# Fitting a minibinder to a MerR family regulator

A phenylalanine flanked in sequence by two arginines marked the middle of this site, offering a binder a nonpolar ring with positive charge close by. It belonged to a MerR family transcriptional regulator from Periweissella, possibly represented here by a single domain.

Target sequence: MEKEPVQYQLFRKIFSAERMVFRIGELSAMTGVSSRQLRYWEQKNYIQAMERGDEQAARSYRFREYARVMGIKYFQDQGYTLSASVKKINEYIDMANFVHVFVKEAIQTIEDYGDHIEIDLGWFDEATQQRLIAVQKDGKVTYKIIER

Starting binder, with 84 residues in three helices: MSERERELLALVILVFLFEAVREIIDEGGIEDEEIRELPNEFFTQLIIFIAAFNNGDGEEVRRELPIDLRAFIEILRLIKERRR

Modelled complex:
Amino acid sequence: MEKEPVQYQLFRKIFSAERMVFRIGELSAMTGVSSRQLRYWEQKNYIQAMERGDEQAARSYRFREYARVMGIKYFQDQGYTLSASVKKINEYIDMANFVHVFVKEAIQTIEDYGDHIEIDLGWFDEATQQRLIAVQKDGKVTYKIIER
Amino acid sequence: MSERERELLALVILVFLFEAVREIIDEGGIEDEEIRELPNEFFTQLIIFIAAFNNGDGEEVRRELPIDLRAFIEILRLIKERRR
């Protein structure tokens, strides 16, 4: 009964909300890319280890590097060279980073009204105290401007 | 873009979204244990999505792709209450 994905079981053991970094062995196990190959990719600057503030700290990788490794593997499986695969996934990472920044910086508040969600995106025009509100309903997003 | 490639993009976006949620909580100094646990619900959904993606099961990936963002919304709402 060892037919369930080992990756799923490993994810459940490694991923807690409190632990968002991986050592190279964990990254290797989760992605199926050998530690030797991951070290080579890091040497080539295709993946990035986190900077260490403490010289005694083990080298670690952010969760985003898991996504990068999976993307490189995916594009290699599609027939891209290693360098082309890196270029392709970095385009997706740039788009994902925009989403990351948007979540952290643009979204001010979110209110759930049950049948729709309103997201305050900040000042549309601060001089007239107009706020920009995104309205999400039934998988569609529209916008409205309200005065404070 | 192929369906499989679209699934990869979703995986990348969701990983970055989860990181953003964690950073908001960590950088906001939120100590409330109930709020700090909300990312676990999002994380569980993300793990299931990743497993489906790794299995190459397109039907399962599509089923798991609509991640319930209720935990994420609640985190942002509670952080807003604390900032005011």

All structures and binding effects described here were computed, not measured. Each variant was built on and compared with the best design so far, called the reference, which changed only where stated. Edits always refer to the binder.

## Contacts across the three helices

Under L8W+V12A+F72S, predicted affinity fell sharply. Binder L8 had nestled among target G71, Y74, F75 and Y92, while binder V12 met target I93 and binder F72 met target V103. The variant had no reliable pose. Crowding by tryptophan and lost packing from the smaller replacements were both plausible causes.

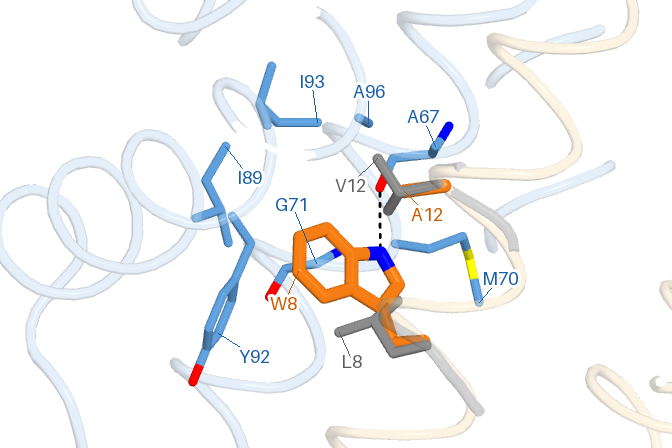
L8W and V12A near target G71, Y92 and I93, with old side chains in gray, new ones in orange and target residues in blue. Dashes in these pictures mark polar contacts in a single prediction; the text goes by what most predictions agree on, which may be fewer bonds.

In the calculations, A20P appeared to compromise binding severely. Alanine had touched target H100 and V103, whereas proline reached only H100. Farther along the first helix, binder E5 lost its hydrogen bond to target Y92. Proline lacks the backbone NH that a helix needs, so the disturbance probably spread beyond one position.

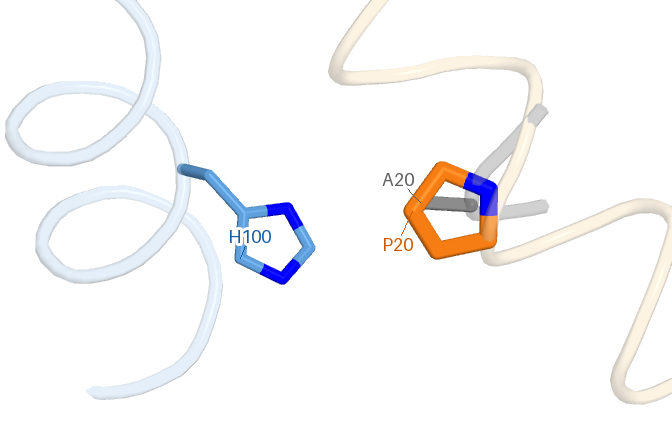
A20P beside target H100, with the old binder overlaid on the new pose.

The binder bearing F53I was predicted to underperform the reference. This second-helix phenylalanine had only grazed target M70, and isoleucine made no lasting contact. So small a change at the interface did not explain the result.

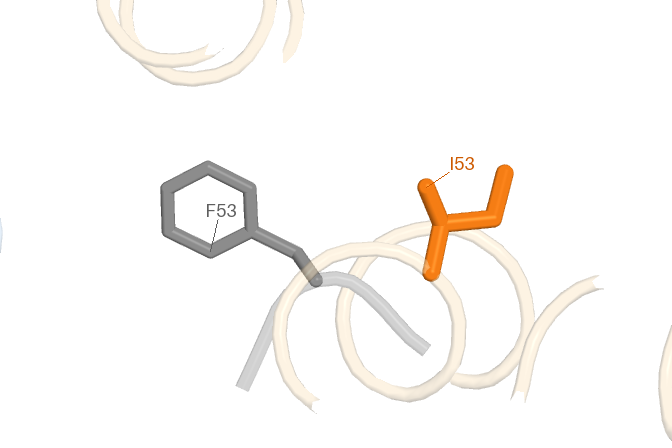
F53I with the old binder overlaid on the new pose and no target residue near enough to draw.

Per the model, I24L+F43H probably left recognition of the target intact. Leucine lay against target K104, as isoleucine had. H43 gave up the phenylalanine's contact with target F63, the central ring, but kept target F15, hydrogen-bonded to its backbone and reached target S16 and A17. The polar gain may have offset the lost packing.

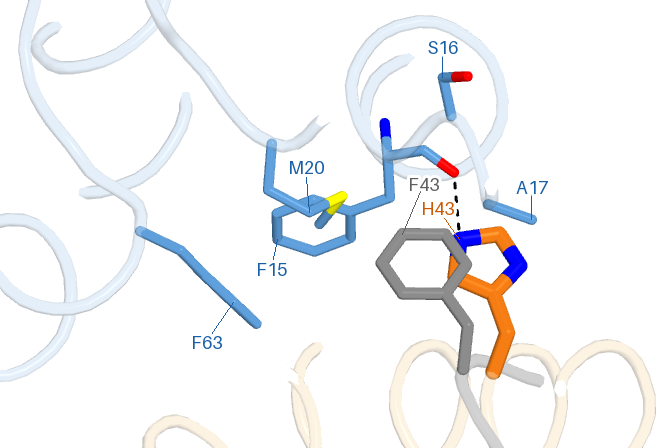
F43H near target F15, S16, A17 and F63.

Under S2H+L9V+I73Y, predicted affinity held steady. Binder position 2 lost a glancing contact with target Y74, the shorter V9 kept target Y92 but no longer reached M95, and Y73 rested on target I110 like the isoleucine before it. These positions seemed to allow some latitude.

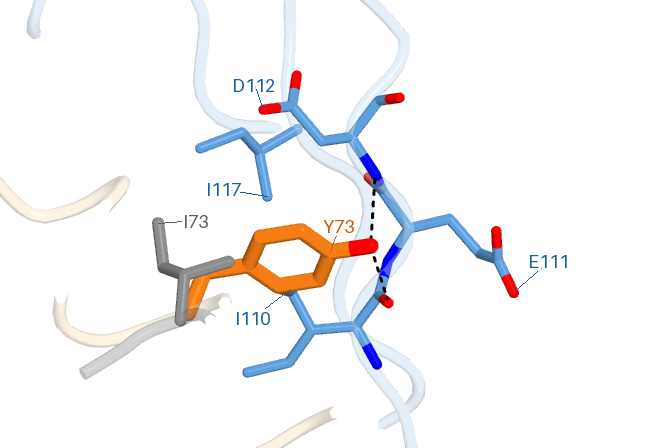
I73Y near target I110, E111 and D112.

## The target's amino-terminal rim and the central patch

In the calculations, A51R appeared to boost binding, and it entered the reference. Arginine preserved the alanine's contact with target Y8 and added a salt bridge to target E2. A long, positive side chain probably suited the acidic start of the target chain, enough to outweigh a lost backbone hydrogen bond between binder F16 and target H100.

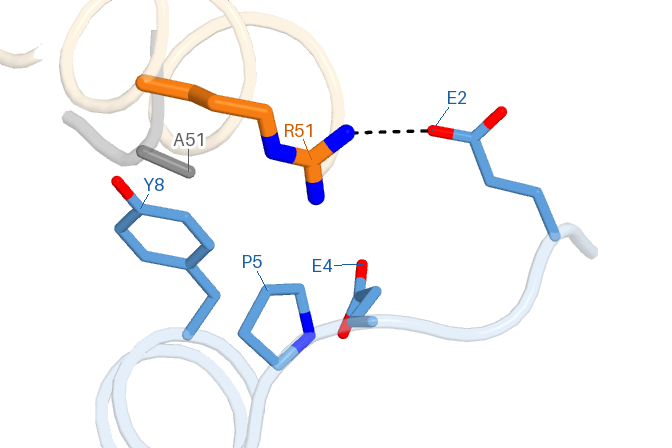
A51R near target E2, E4, P5 and Y8.

The binder bearing F16Y+R22N was predicted to fall short of the reference. Tyrosine touched the same target residues as phenylalanine: R64, I93, A96, N97 and H100. N22 lost the arginine's packing against target M20 and merely brushed target F15. Either that loss or the cost of enclosing a hydroxyl at position 16 could have been responsible.

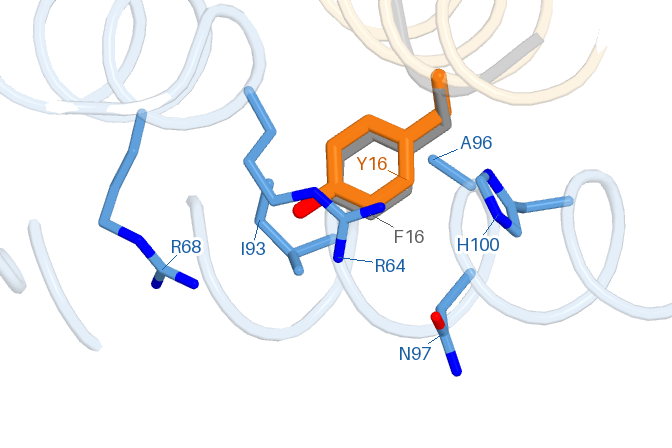
F16Y among target R64, I93, A96, N97 and H100.

Per the model, L8S+A20E probably impaired recognition severely, and no dependable pose emerged. Serine was too small and polar to replace leucine among target Y74, F75 and Y92, while glutamate brought charge to a position that had faced target H100 and the nonpolar V103. Either could have unseated the first helix.

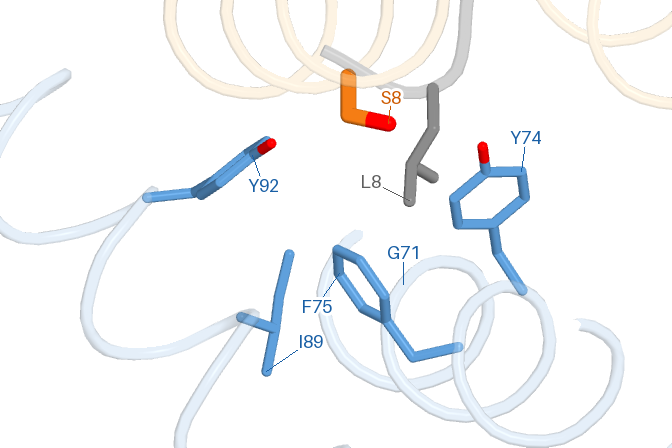
L8S near target G71, Y74, F75 and Y92.

Under E5I+E19H, predicted affinity dropped steeply. Binder E19 had formed salt bridges with target R62 and R64 and hydrogen bonds to the backbone of F63 and R64. Histidine packed there and kept the bond to R64's backbone, but lost the salt bridges. I5 also gave up the hydrogen bond to target Y92 and contact with F75. Removing an acid from between arginines looked costly, although the edits were not separated.

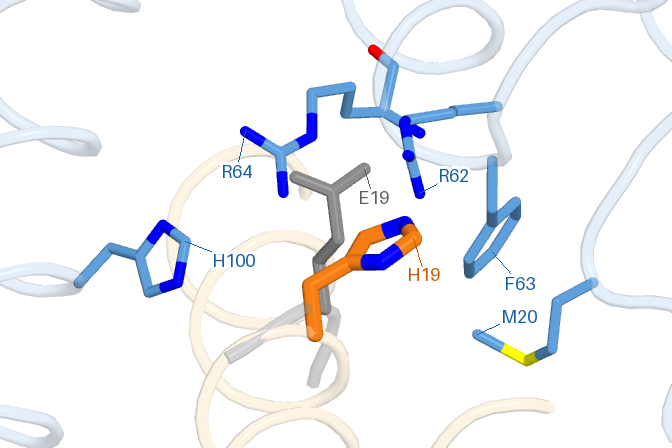
E19H beside target R62, F63 and R64.

## The second helix and neighboring first-helix positions

In the calculations, P39F+N54E appeared to strengthen binding, and both edits were kept. N54 had hydrogen-bonded to target Y8, whereas the longer glutamate bonded to target Y66 and lay against M70. F39 only skimmed target M20, where proline had made no regular contact. Better reach at 54, a steadier helix without proline, or both may have helped.

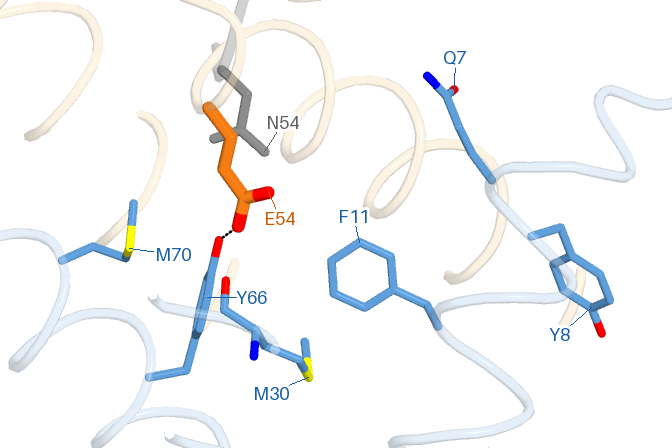
N54E near target Y8, Y66 and M70.

The binder bearing F18K+R22Y+F39L was predicted to perform far below the reference. K18 still touched target M20 and F63 and hydrogen-bonded to the backbone of target S16, but it replaced a ring with a charge on a nonpolar patch. Y22 kept target M20 and traded target E18 for A17, which L39 also grazed. The lysine was a plausible cause, though not an isolated one.

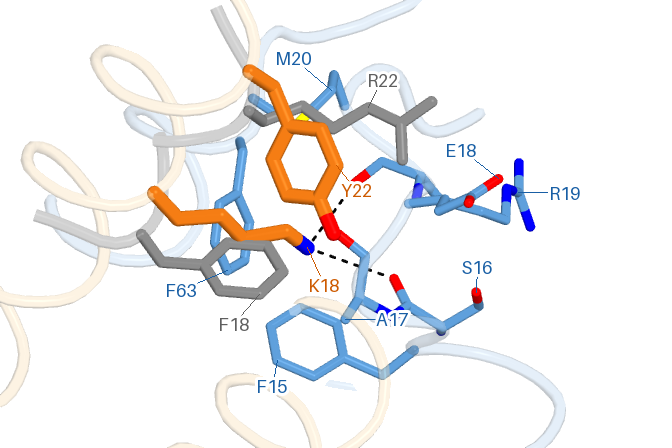
F18K and R22Y near target S16, A17, M20 and F63.

Per the model, V12L probably impaired recognition. Valine had rested on target I93, and leucine also reached target A67, I89 and Y92. The extra contacts did not mean a better fit, perhaps because the space between the helices was too tight for the longer side chain.

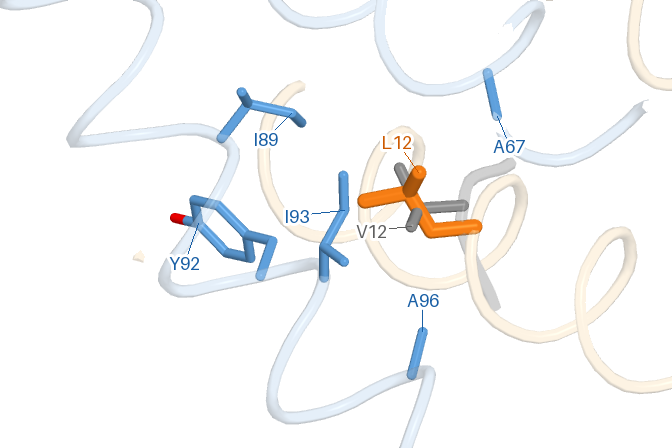
V12L among target A67, I89, Y92 and I93.

Under F43I, predicted affinity was essentially unchanged. Isoleucine packed against target F15 just as phenylalanine had, suggesting that this contact did not require an aromatic ring.

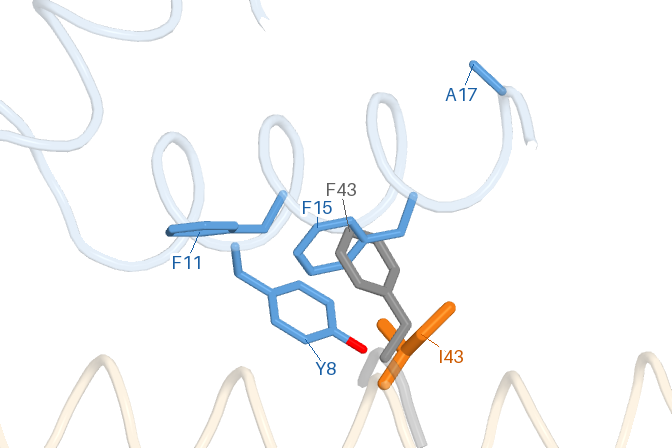
F43I near target F11 and F15.

In the calculations, A20L+T44E appeared to improve binding, and the pair joined the reference. Leucine retained target H100 and V103 and extended to K104. E44 formed a salt bridge with target R12, where threonine had made no sustained contact, and binder R51 gained one with target E4. Both fuller packing and charge pairing could have contributed.

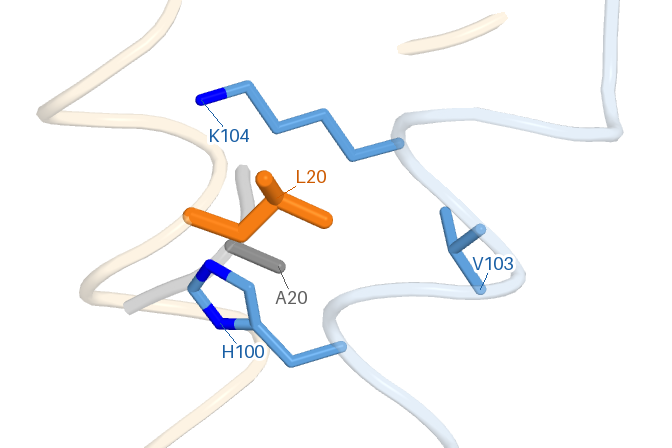
A20L against target H100, V103 and K104.

## The first helix and the third helix's edge

The binder bearing V15I+R84Q was predicted to perform like the reference. I15 added target Y66 to the valine's contacts with F63 and A67, but binder L11 lost Y66, so packing may simply have been redistributed. Neither residue at position 84 engaged the target consistently.

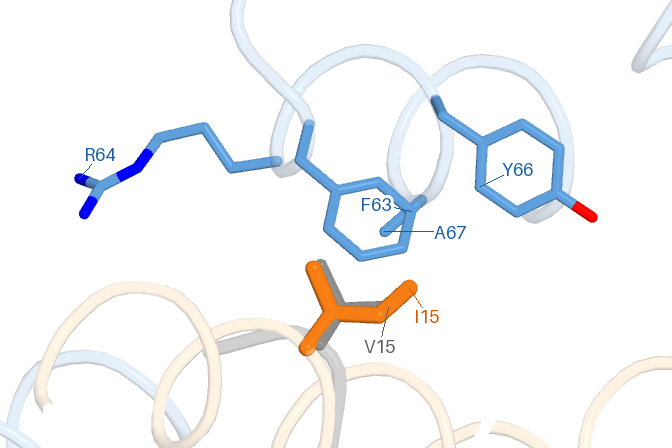
V15I near target F63, Y66 and A67.

Per the model, L20M+F53Y probably weakened recognition. Methionine kept target H100 and V103 but lost K104, while Y53 settled onto target M70, which phenylalanine had only grazed. The flexible methionine may have filled its place less well than leucine, though a cost from tyrosine could not be excluded.

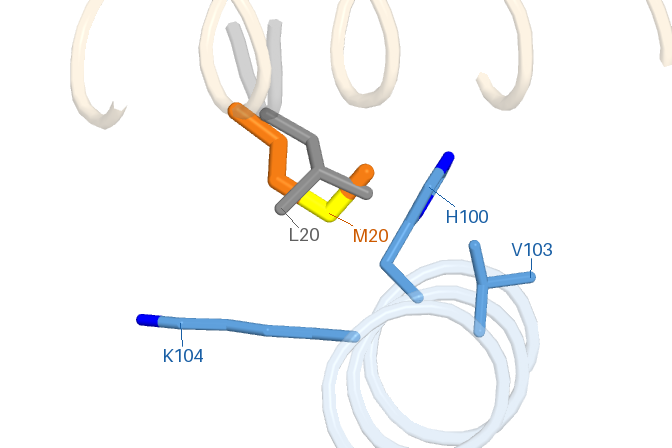
L20M near target H100, V103 and K104.

Under V12T+V15I+I24L, predicted affinity rose, and all three edits were carried forward. Threonine, close to valine in size, kept its contacts with target I93 and A96. I15 again reached target Y66, and position 24 had no stable target contact before or after. V15I and I24L had each appeared in neutral variants, which hinted at a role for T12, but it was never tested alone and the contacts left the gain unexplained.

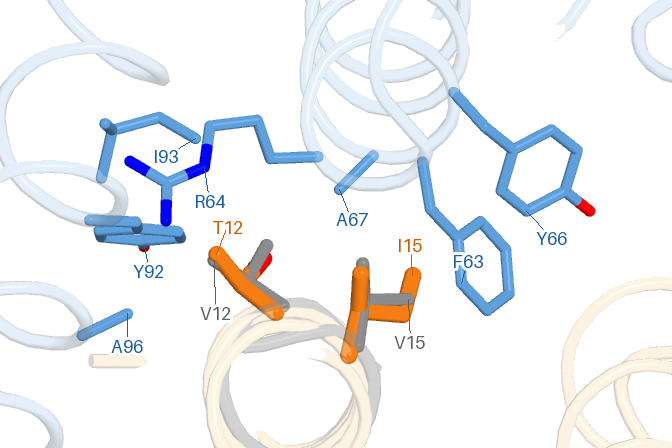
V12T and V15I near target F63, Y66, A67, I93 and A96.

In the calculations, L9E+K80N appeared to compromise binding. E9 kept target Y92 but lost M95, as valine had in a neutral variant, so its charge was a likelier problem than that lost contact. The shorter N80 gave up lysine's hydrogen bond to the backbone of target I107 and only brushed Q108, T109 and I110. Either edit might have accounted for the decline.

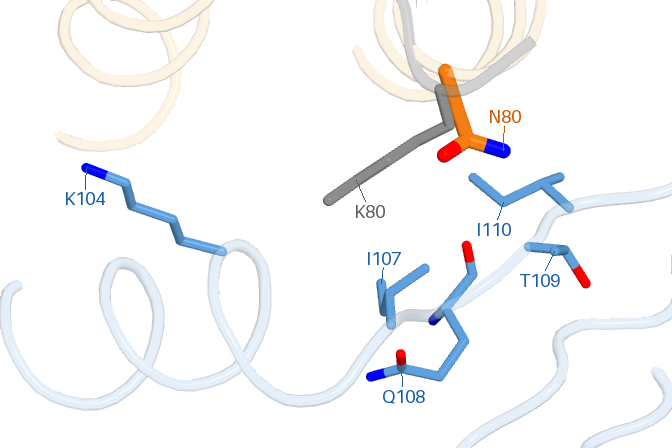
K80N near target I107, Q108, T109 and I110.

## What this target wants from a binder

The best design carried V12T+V15I+A20L+I24L+P39F+T44E+A51R+N54E. Its modelled interface was confident, and it was predicted to bind far better than the starting binder.

Final sequence: MSERERELLALTILIFLFELVRELIDEGGIEDEEIRELFNEFFEQLIIFIRAFENGDGEEVRRELPIDLRAFIEILRLIKERRR

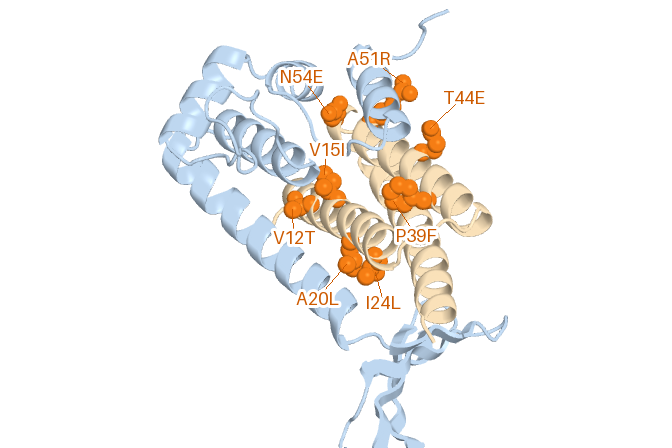
The final complex, with the target in pale blue, the binder in pale orange and side chains that differ from the start as orange spheres.

The predictions favored a largely nonpolar face on the binder's first helix. L8 lay among target Y74, F75 and Y92, F16 between target I93 and H100, I15 and F18 against target F63, and L20 on target V103. Binder position 12 suited a compact side chain such as valine or threonine.

Around that core, the predictions favored complementary polar groups: an acid at binder 19 for target R62 and R64, an acid at 44 for target R12, arginine at 51 for target E2 or E4, and glutamate at 54 for target Y8 and Y66. Binder E23 and E27 paired with target K104, and binder K80 reached the backbone of target I107. Position 43 tolerated both histidine and isoleucine. Of the retained edits, only A51R was tested alone.

The clearest things to avoid, by these predictions, were proline at binder 20, leucine at 12 and isoleucine at 53. Evidence from combined edits also argued against greatly resizing L8, removing the charge of E19, or placing charges at binder 9, 18 or 20.